Editing a minibinder against TraN

The target is the conjugal transfer protein TraN from Flavobacterium.

Target sequence: MKHFLFIILIGIYSNAQDCPTRIGDFQINSTITSDLEWILPSYSSYISIIESLDEYQNLTVNHEDLNEEYAGDQSAYRIKPDYKNVKSWYNLEVASVNDSTEVIFIPSYKTDDIVIKNVLLKFYNDKLYFIRASLNKSYTNIILEKYKGKGHKSEEKKSPNACKNIKLKKYLNTFSQYFFASEENKIRALLTFDFKINKYCETVINDRIEIFDFDIYMRENQKIIFNMENMQMMEDDRKKIEKEQKLKRF

Starting minibinder: DDDDEFFRQLSRFLSRLLTVLFYSLSPDDFSSSPFAKFLLRQFRIVAEFFPDDDEVSEIYRYWRKLARR

The predicted pose of the binder on its target:
């Protein structure tokens, strides 16, 4: 068991901590947007902007590359999704519905010689409230072992895989999720084990850690859901108006 | 089609928020939470629009069971 690696990856640790609160230099409720200038070696004041879901998906590190120790220039990107295109909302974890939030994506982040992939940061009024990172299975297991006994298994599911190769049918798709909470600072975390064999008979690992301030996270996500409901009502009204206008031509 | 995938993603998102509320609040506070009730209402709407999807239906039934007193 690599306790010192776990301390470096998750930050300051004691047996009294019930919940991870940071990844590397990114600390919930403490890191501010301007800290990116010293945390990231190639950060500039003119950060690149991602405006489409396709651009975001193209920058995302695939499951097969999660073990790579190469971080490159550690470029950061601001995500500014087009809220007028409803389909761009199906990746709701990157969504934002107001000017007070900023979403930053770092495909590869290096801290203390450890490389972490697909780091997603959300800031509210320039203060960090949400971190998500993709994990290789080794890191997922290390985090679970460190916080064993402190969390709750919130979900567990096993199901048949989608691969049609009969030799691989014996392996199950598995999903496990653990919930952690710190009452002292209202921070919550979700640790997810996600293993699938897809219809192309490829192994897909979507293990991840999500760390967030409970109050801000729930409030901002409620705004996103409310905005989607209003957008659906406006789309229905638009379709009704268009149909009525077509009927008037006849 | 694309609308089907949107509703699947929305279902997963709603379920995640319900999970966070369920394990963050006491049973009494969860049962009376206006936000939990709002999320369950939104989930019911999704399930009614997409009744034939097994994943959506299974997740909705799970939360309806947990929300009962």

All structures here are predicted, and every verdict on binding is computed from them rather than measured.

The first candidate makes two edits in the binder's helix 1, L10M and L17F. L10 rests against the target's L92 and M228, and L17 against its Y217, M218 and N221. What is the expected change in affinity?

Result: A large decrease. The candidate has no reliable placement on the target, so its contacts cannot be read, and neither edit can be blamed alone. The starting design stays the best so far.

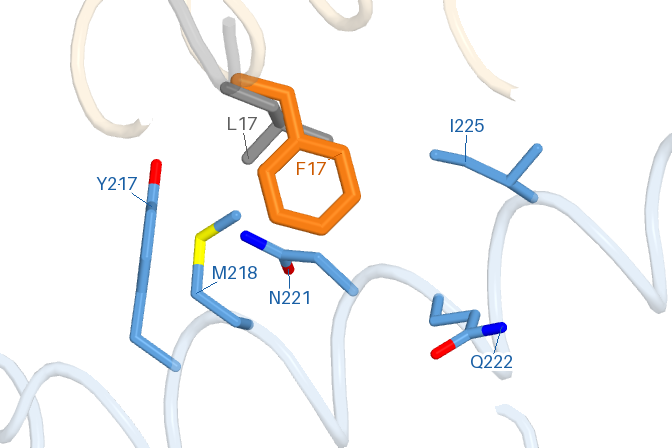
L17F near the target's Y217, M218 and N221, with the old side chain in gray, the new one in orange and target residues in blue. Throughout, dashed lines are the polar contacts of just the one model drawn; the discussion ignores those that don't recur across predictions.

F6G removes a ring from helix 1 that lies against the target's V86, Y90 and M228. Would this candidate be predicted to bind better or worse than the best design so far?

Result: Neither; about the same. Glycine only grazes the target's W89 and Y90, which suggests the ring contributes little. The edit is not kept.

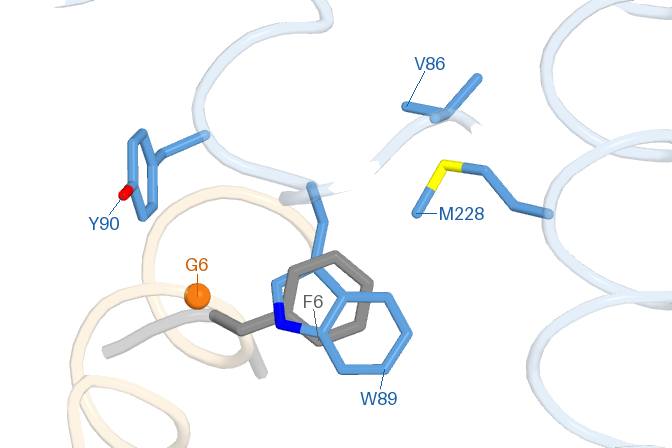
F6G with the target's V86, W89, Y90 and M228.

The next candidate pairs L10M with L21I, both in helix 1. L10 touches the target's L92 and M228, and L21 its F214 and M218. Are these edits likely to reinforce the interaction?

Result: No, it is likely to be badly undermined. M10 keeps M228 but loses L92, while I21 keeps M218 but loses F214. Either reshaped side chain could fit this hydrophobic surface less well, and both edits are dropped.

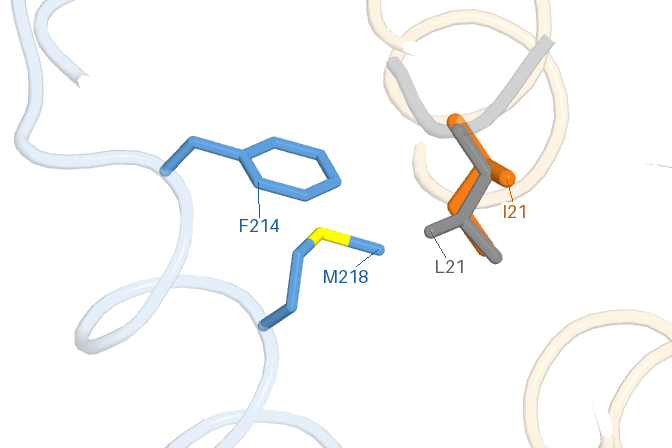
L21I with the target's F214 and M218.

Q42H, in helix 3, replaces a glutamine that hydrogen-bonds to the target's E229. Is this candidate expected to hold on as well as before?

Result: Yes, just as well. Histidine keeps the hydrogen bond and leans on the target's I225 and E229. One donor seems to serve as well as the other, and Q42 stays.

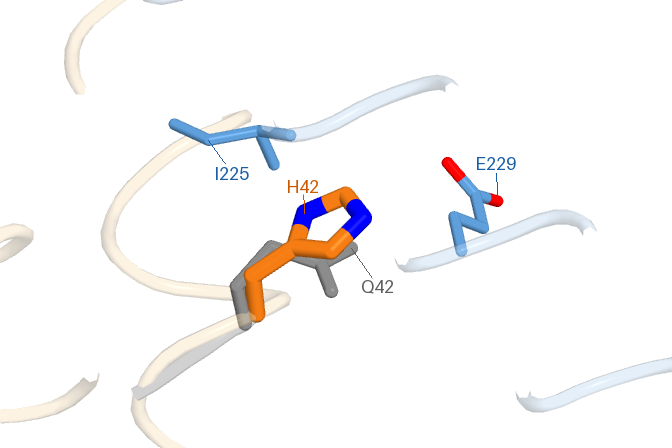
Q42H with the target's I225 and E229.

Q9E in helix 1 comes with L39I in helix 3. Q9 lies against the target's Y90, while L39 just brushes its I225. How is this candidate predicted to compare with the best design so far?

Result: It probably matches it. E9 makes only glancing contact with the target's Y90, L92 and E93, and I39 remains at the edge of I225. Both positions appear peripheral, and neither edit is kept.

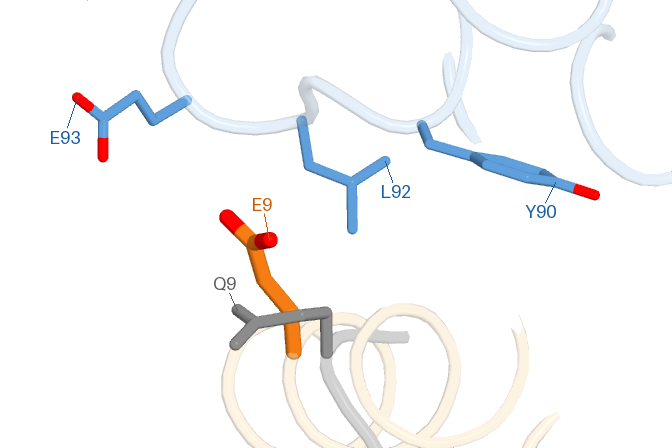
Q9E with the target's Y90, L92 and E93.

L14Y changes a helix 1 residue that touches the target's I225, and Y62H changes a helix 4 residue that skims its S154. What affinity change is expected from the pair?

Result: None to speak of. Y14 still meets I225, and H62 grazes the target's E155. There seems to be room for a ring at position 14, but the pair offers no advantage and is set aside.

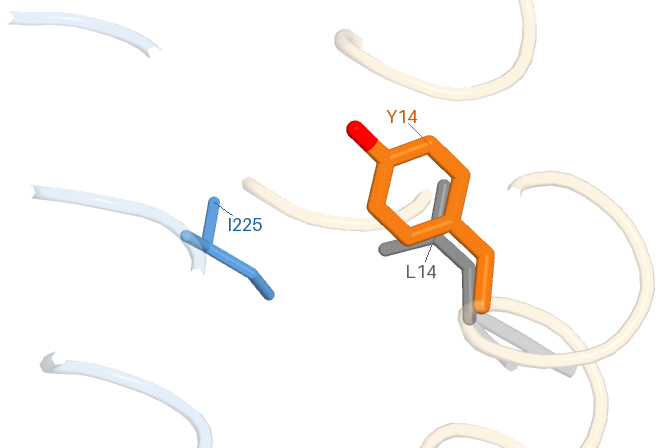
L14Y with the target's I225.

L17S puts a small polar side chain in helix 1, where leucine sits against the target's Y217, M218 and N221. Would predicted binding be better or worse?

Result: Far worse. Serine loses Y217 and hardly reaches M218 or N221. Leucine probably fills a hydrophobic space against this target helix that serine leaves empty, so L17 stays.

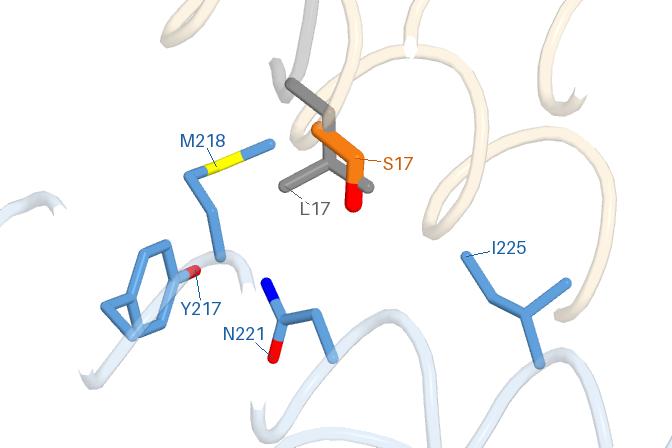
L17S with the target's Y217, M218, N221 and I225.

Another candidate combines D2E and L17F in helix 1. D2 has no lasting contact with the target, while L17 meets its Y217, M218 and N221. Is the interaction likely to be reinforced?

Result: No, it is likely to be severely undermined, and the edits are discarded. Again no dependable bound structure emerges. L17F is the likelier cause, since both candidates carrying it behave this way and D2E is a mild change away from the interface. With serine apparently too small and phenylalanine perhaps too bulky, position 17 seems to need a close fit.

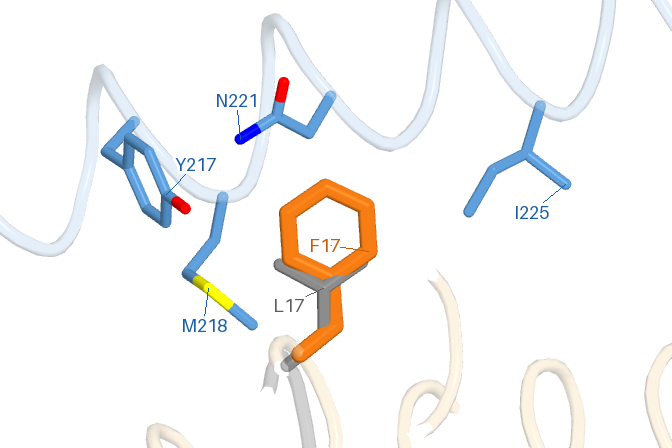
L17F with the target's Y217, M218, N221 and I225.

S32R adds a positive charge in helix 2, where serine makes no regular contact with the target. Is the candidate expected to hold on as well as before?

Result: Yes, about as well. Arginine finds no steady partner on the target either, which probably explains the lack of effect. The edit is not adopted.

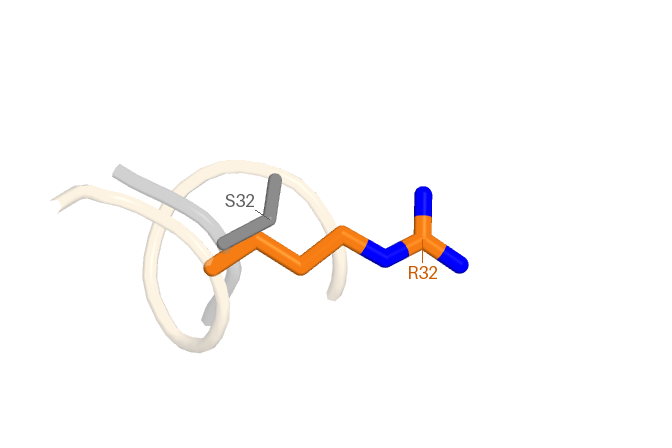
S32R, with no target residue near enough to be drawn.

F13S and Y23L replace two aromatic residues in helix 1. F13 nestles among the target's L92, E93, N221 and I225, and Y23 lies on its strand residues H152, S154 and F179. How is this candidate predicted to compare?

Result: It probably underperforms the best design so far. The binder shifts to a different position, with S13 grazing the target's I225 and E229 and L23 out of steady contact. The rings may help set the binder's orientation, though their roles cannot be separated here. Both are retained.

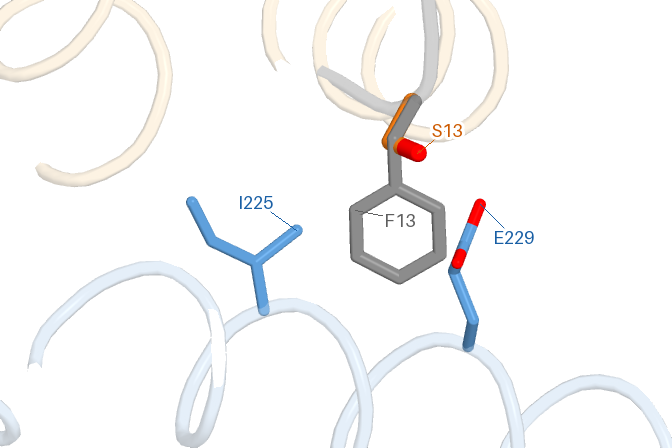
F13S with the target's I225 and E229, the old binder overlaid on the new placement.

F38Q exchanges a ring for an amide in helix 3, where F38 rests on the target's I225. What is the expected change in affinity?

Result: An increase. Q38 still touches I225 and adds hydrogen bonds to the target's Q222 and E229, while the binder's L39 settles against I225. Glutamine probably suits this spot because it can cover a hydrophobic residue and also bond with its polar neighbors. This candidate becomes the best design so far, and F38Q is carried forward.

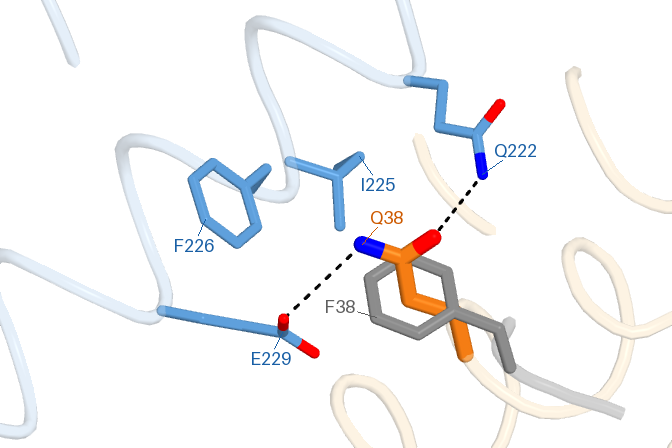
F38Q with the target's Q222, I225, F226 and E229.

S24D introduces a negative charge in helix 1, where serine hydrogen-bonds to the target's R188 and touches its F214. Would this candidate be predicted to bind better or worse?

Result: Worse. D24 does form a salt bridge with R188, but the binder's L21 loses contact with F214. The cost of stripping water from a charge beside an aromatic ring may outweigh the new pairing. S24 stays.

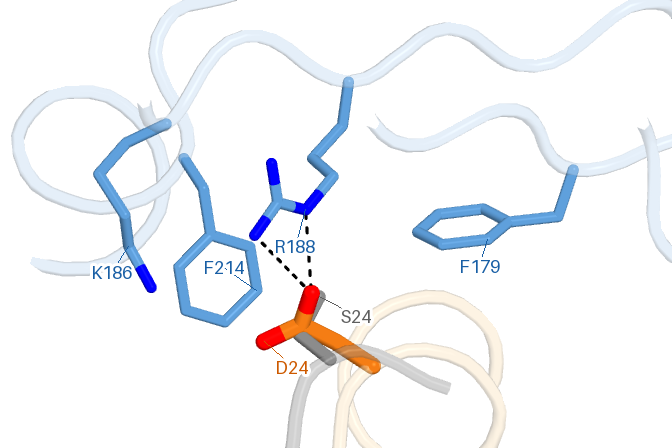
S24D with the target's F179, K186, R188 and F214.

L10M now comes with R16Y, also in helix 1. In the best design so far, L10 touches the target's M228. R16 forms salt bridges with the target's E93 and E210, rests on L190 and sits near the like-charged R132. Are these edits likely to reinforce the interaction?

Result: No, it is likely to be greatly undermined. M10 still meets M228, and Y16 lies against the target's L190, E210 and Y217, but the salt bridges are gone. That loss is a plausible cause, yet every candidate with L10M has fared badly, so the blame is unresolved. Neither edit is kept.

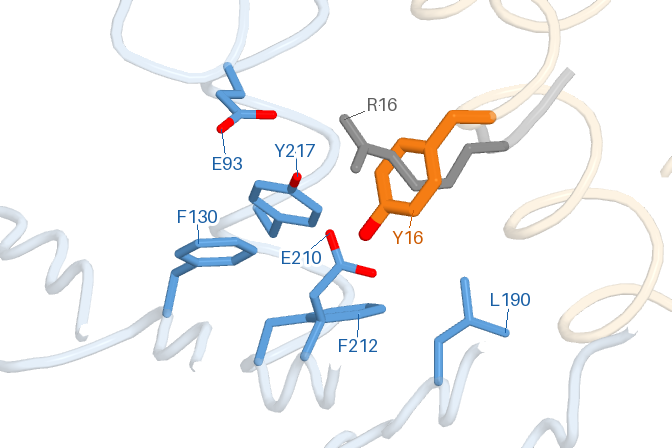
R16Y with the target's E93, L190, E210, F212 and Y217.

L21F enlarges the helix 1 side chain that rests on the target's F214 and M218. Is the candidate expected to hold on as well as before?

Result: No, it holds on less well. F21 touches the same residues, though the binder's Q38 loses its hydrogen bond to the target's Q222. The contacts offer little explanation, but with the earlier isoleucine candidate this hints that leucine's shape fits best. L21 stays.

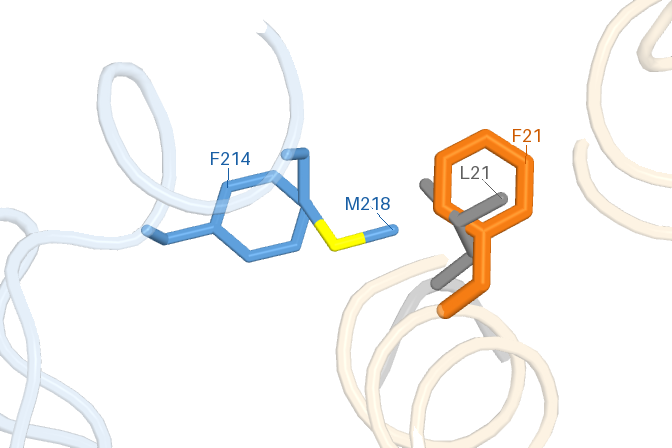
L21F with the target's F214 and M218.

F6Y and L10V both fall early in helix 1. F6 currently lies against the target's W89 and Y90, and L10 against its M228. How is this candidate predicted to compare?

Result: It probably matches the best design so far. Y6 moves to the target's K87 and S88, while V10 touches its L92 and M228. Position 6 again seems forgiving, and position 10 accepts a shorter hydrophobic side chain, at least in this pairing. The edits are not adopted.

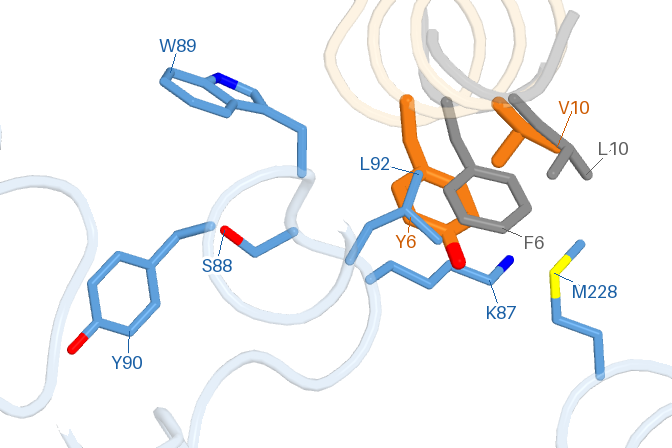
F6Y and L10V with the target's K87, S88, W89, Y90, L92 and M228.

Y23H in helix 1 is paired with Y62L in helix 4. Y23 lies on the target's H152, S154 and F179, while Y62 now has no consistent target contact. What affinity change is expected?

Result: An increase. H23 keeps those contacts and adds a hydrogen bond to H152, while L62 stays clear of the target. The gain comes even though the binder's Q38 loses its bond to the target's Q222. A compact polar ring at position 23 is the more plausible source, but neither edit is tested alone. Both are carried forward in the new best design so far.

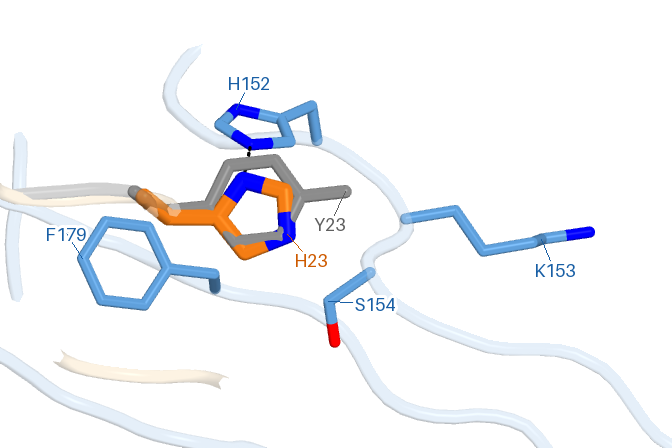
Y23H with the target's H152, K153, S154 and F179.

S24T adds a methyl group to the helix 1 serine that hydrogen-bonds to the target's R188 and touches its F214. Would predicted binding be better or worse?

Result: Neither; about the same. Threonine preserves both interactions, suggesting that either small, neutral hydroxyl side chain suits the site. The edit is not kept.

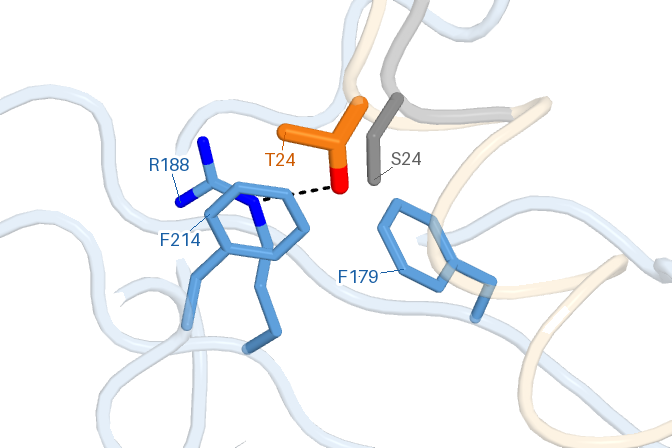
S24T with the target's F179, R188 and F214.

The best design overall carries Y23H, F38Q and Y62L. It has a confidently modelled interface and is predicted to bind far better than the starting design.

Final sequence: DDDDEFFRQLSRFLSRLLTVLFHSLSPDDFSSSPFAKQLLRQFRIVAEFFPDDDEVSEIYRLWRKLARR

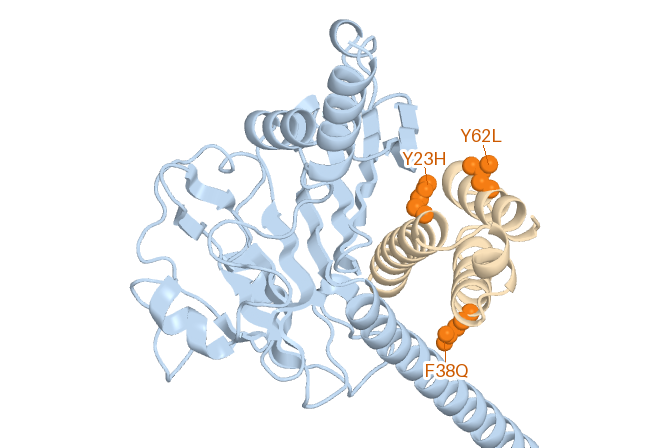
The final complex, with the target in pale blue, the binder in pale orange and side chains that differ from the start as orange spheres.

The predictions favor a binder whose helix 1 lays a hydrophobic face along the target helix running from F214 to M228. Leucine is preferred at binder positions 17 and 21, alongside F13, V20 and leucine or valine at 10. Serine at 17 and phenylalanine at 21 weaken predicted binding. Phenylalanine at 17 and methionine at 10 also look best avoided, although each appears only with other edits.

Around that core, the predictions favor matched polar groups. These are glutamine at binder position 38 for the target's E229, a hydrogen-bond donor at 42, and a neutral hydroxyl rather than aspartate at 24 for the target's R188. Less certainly, they include arginine at 16 for the target's E93 and E210, and histidine at 23 for its H152. Binder positions 6, 9, 14, 32 and 39 appear tolerant of the edits tried.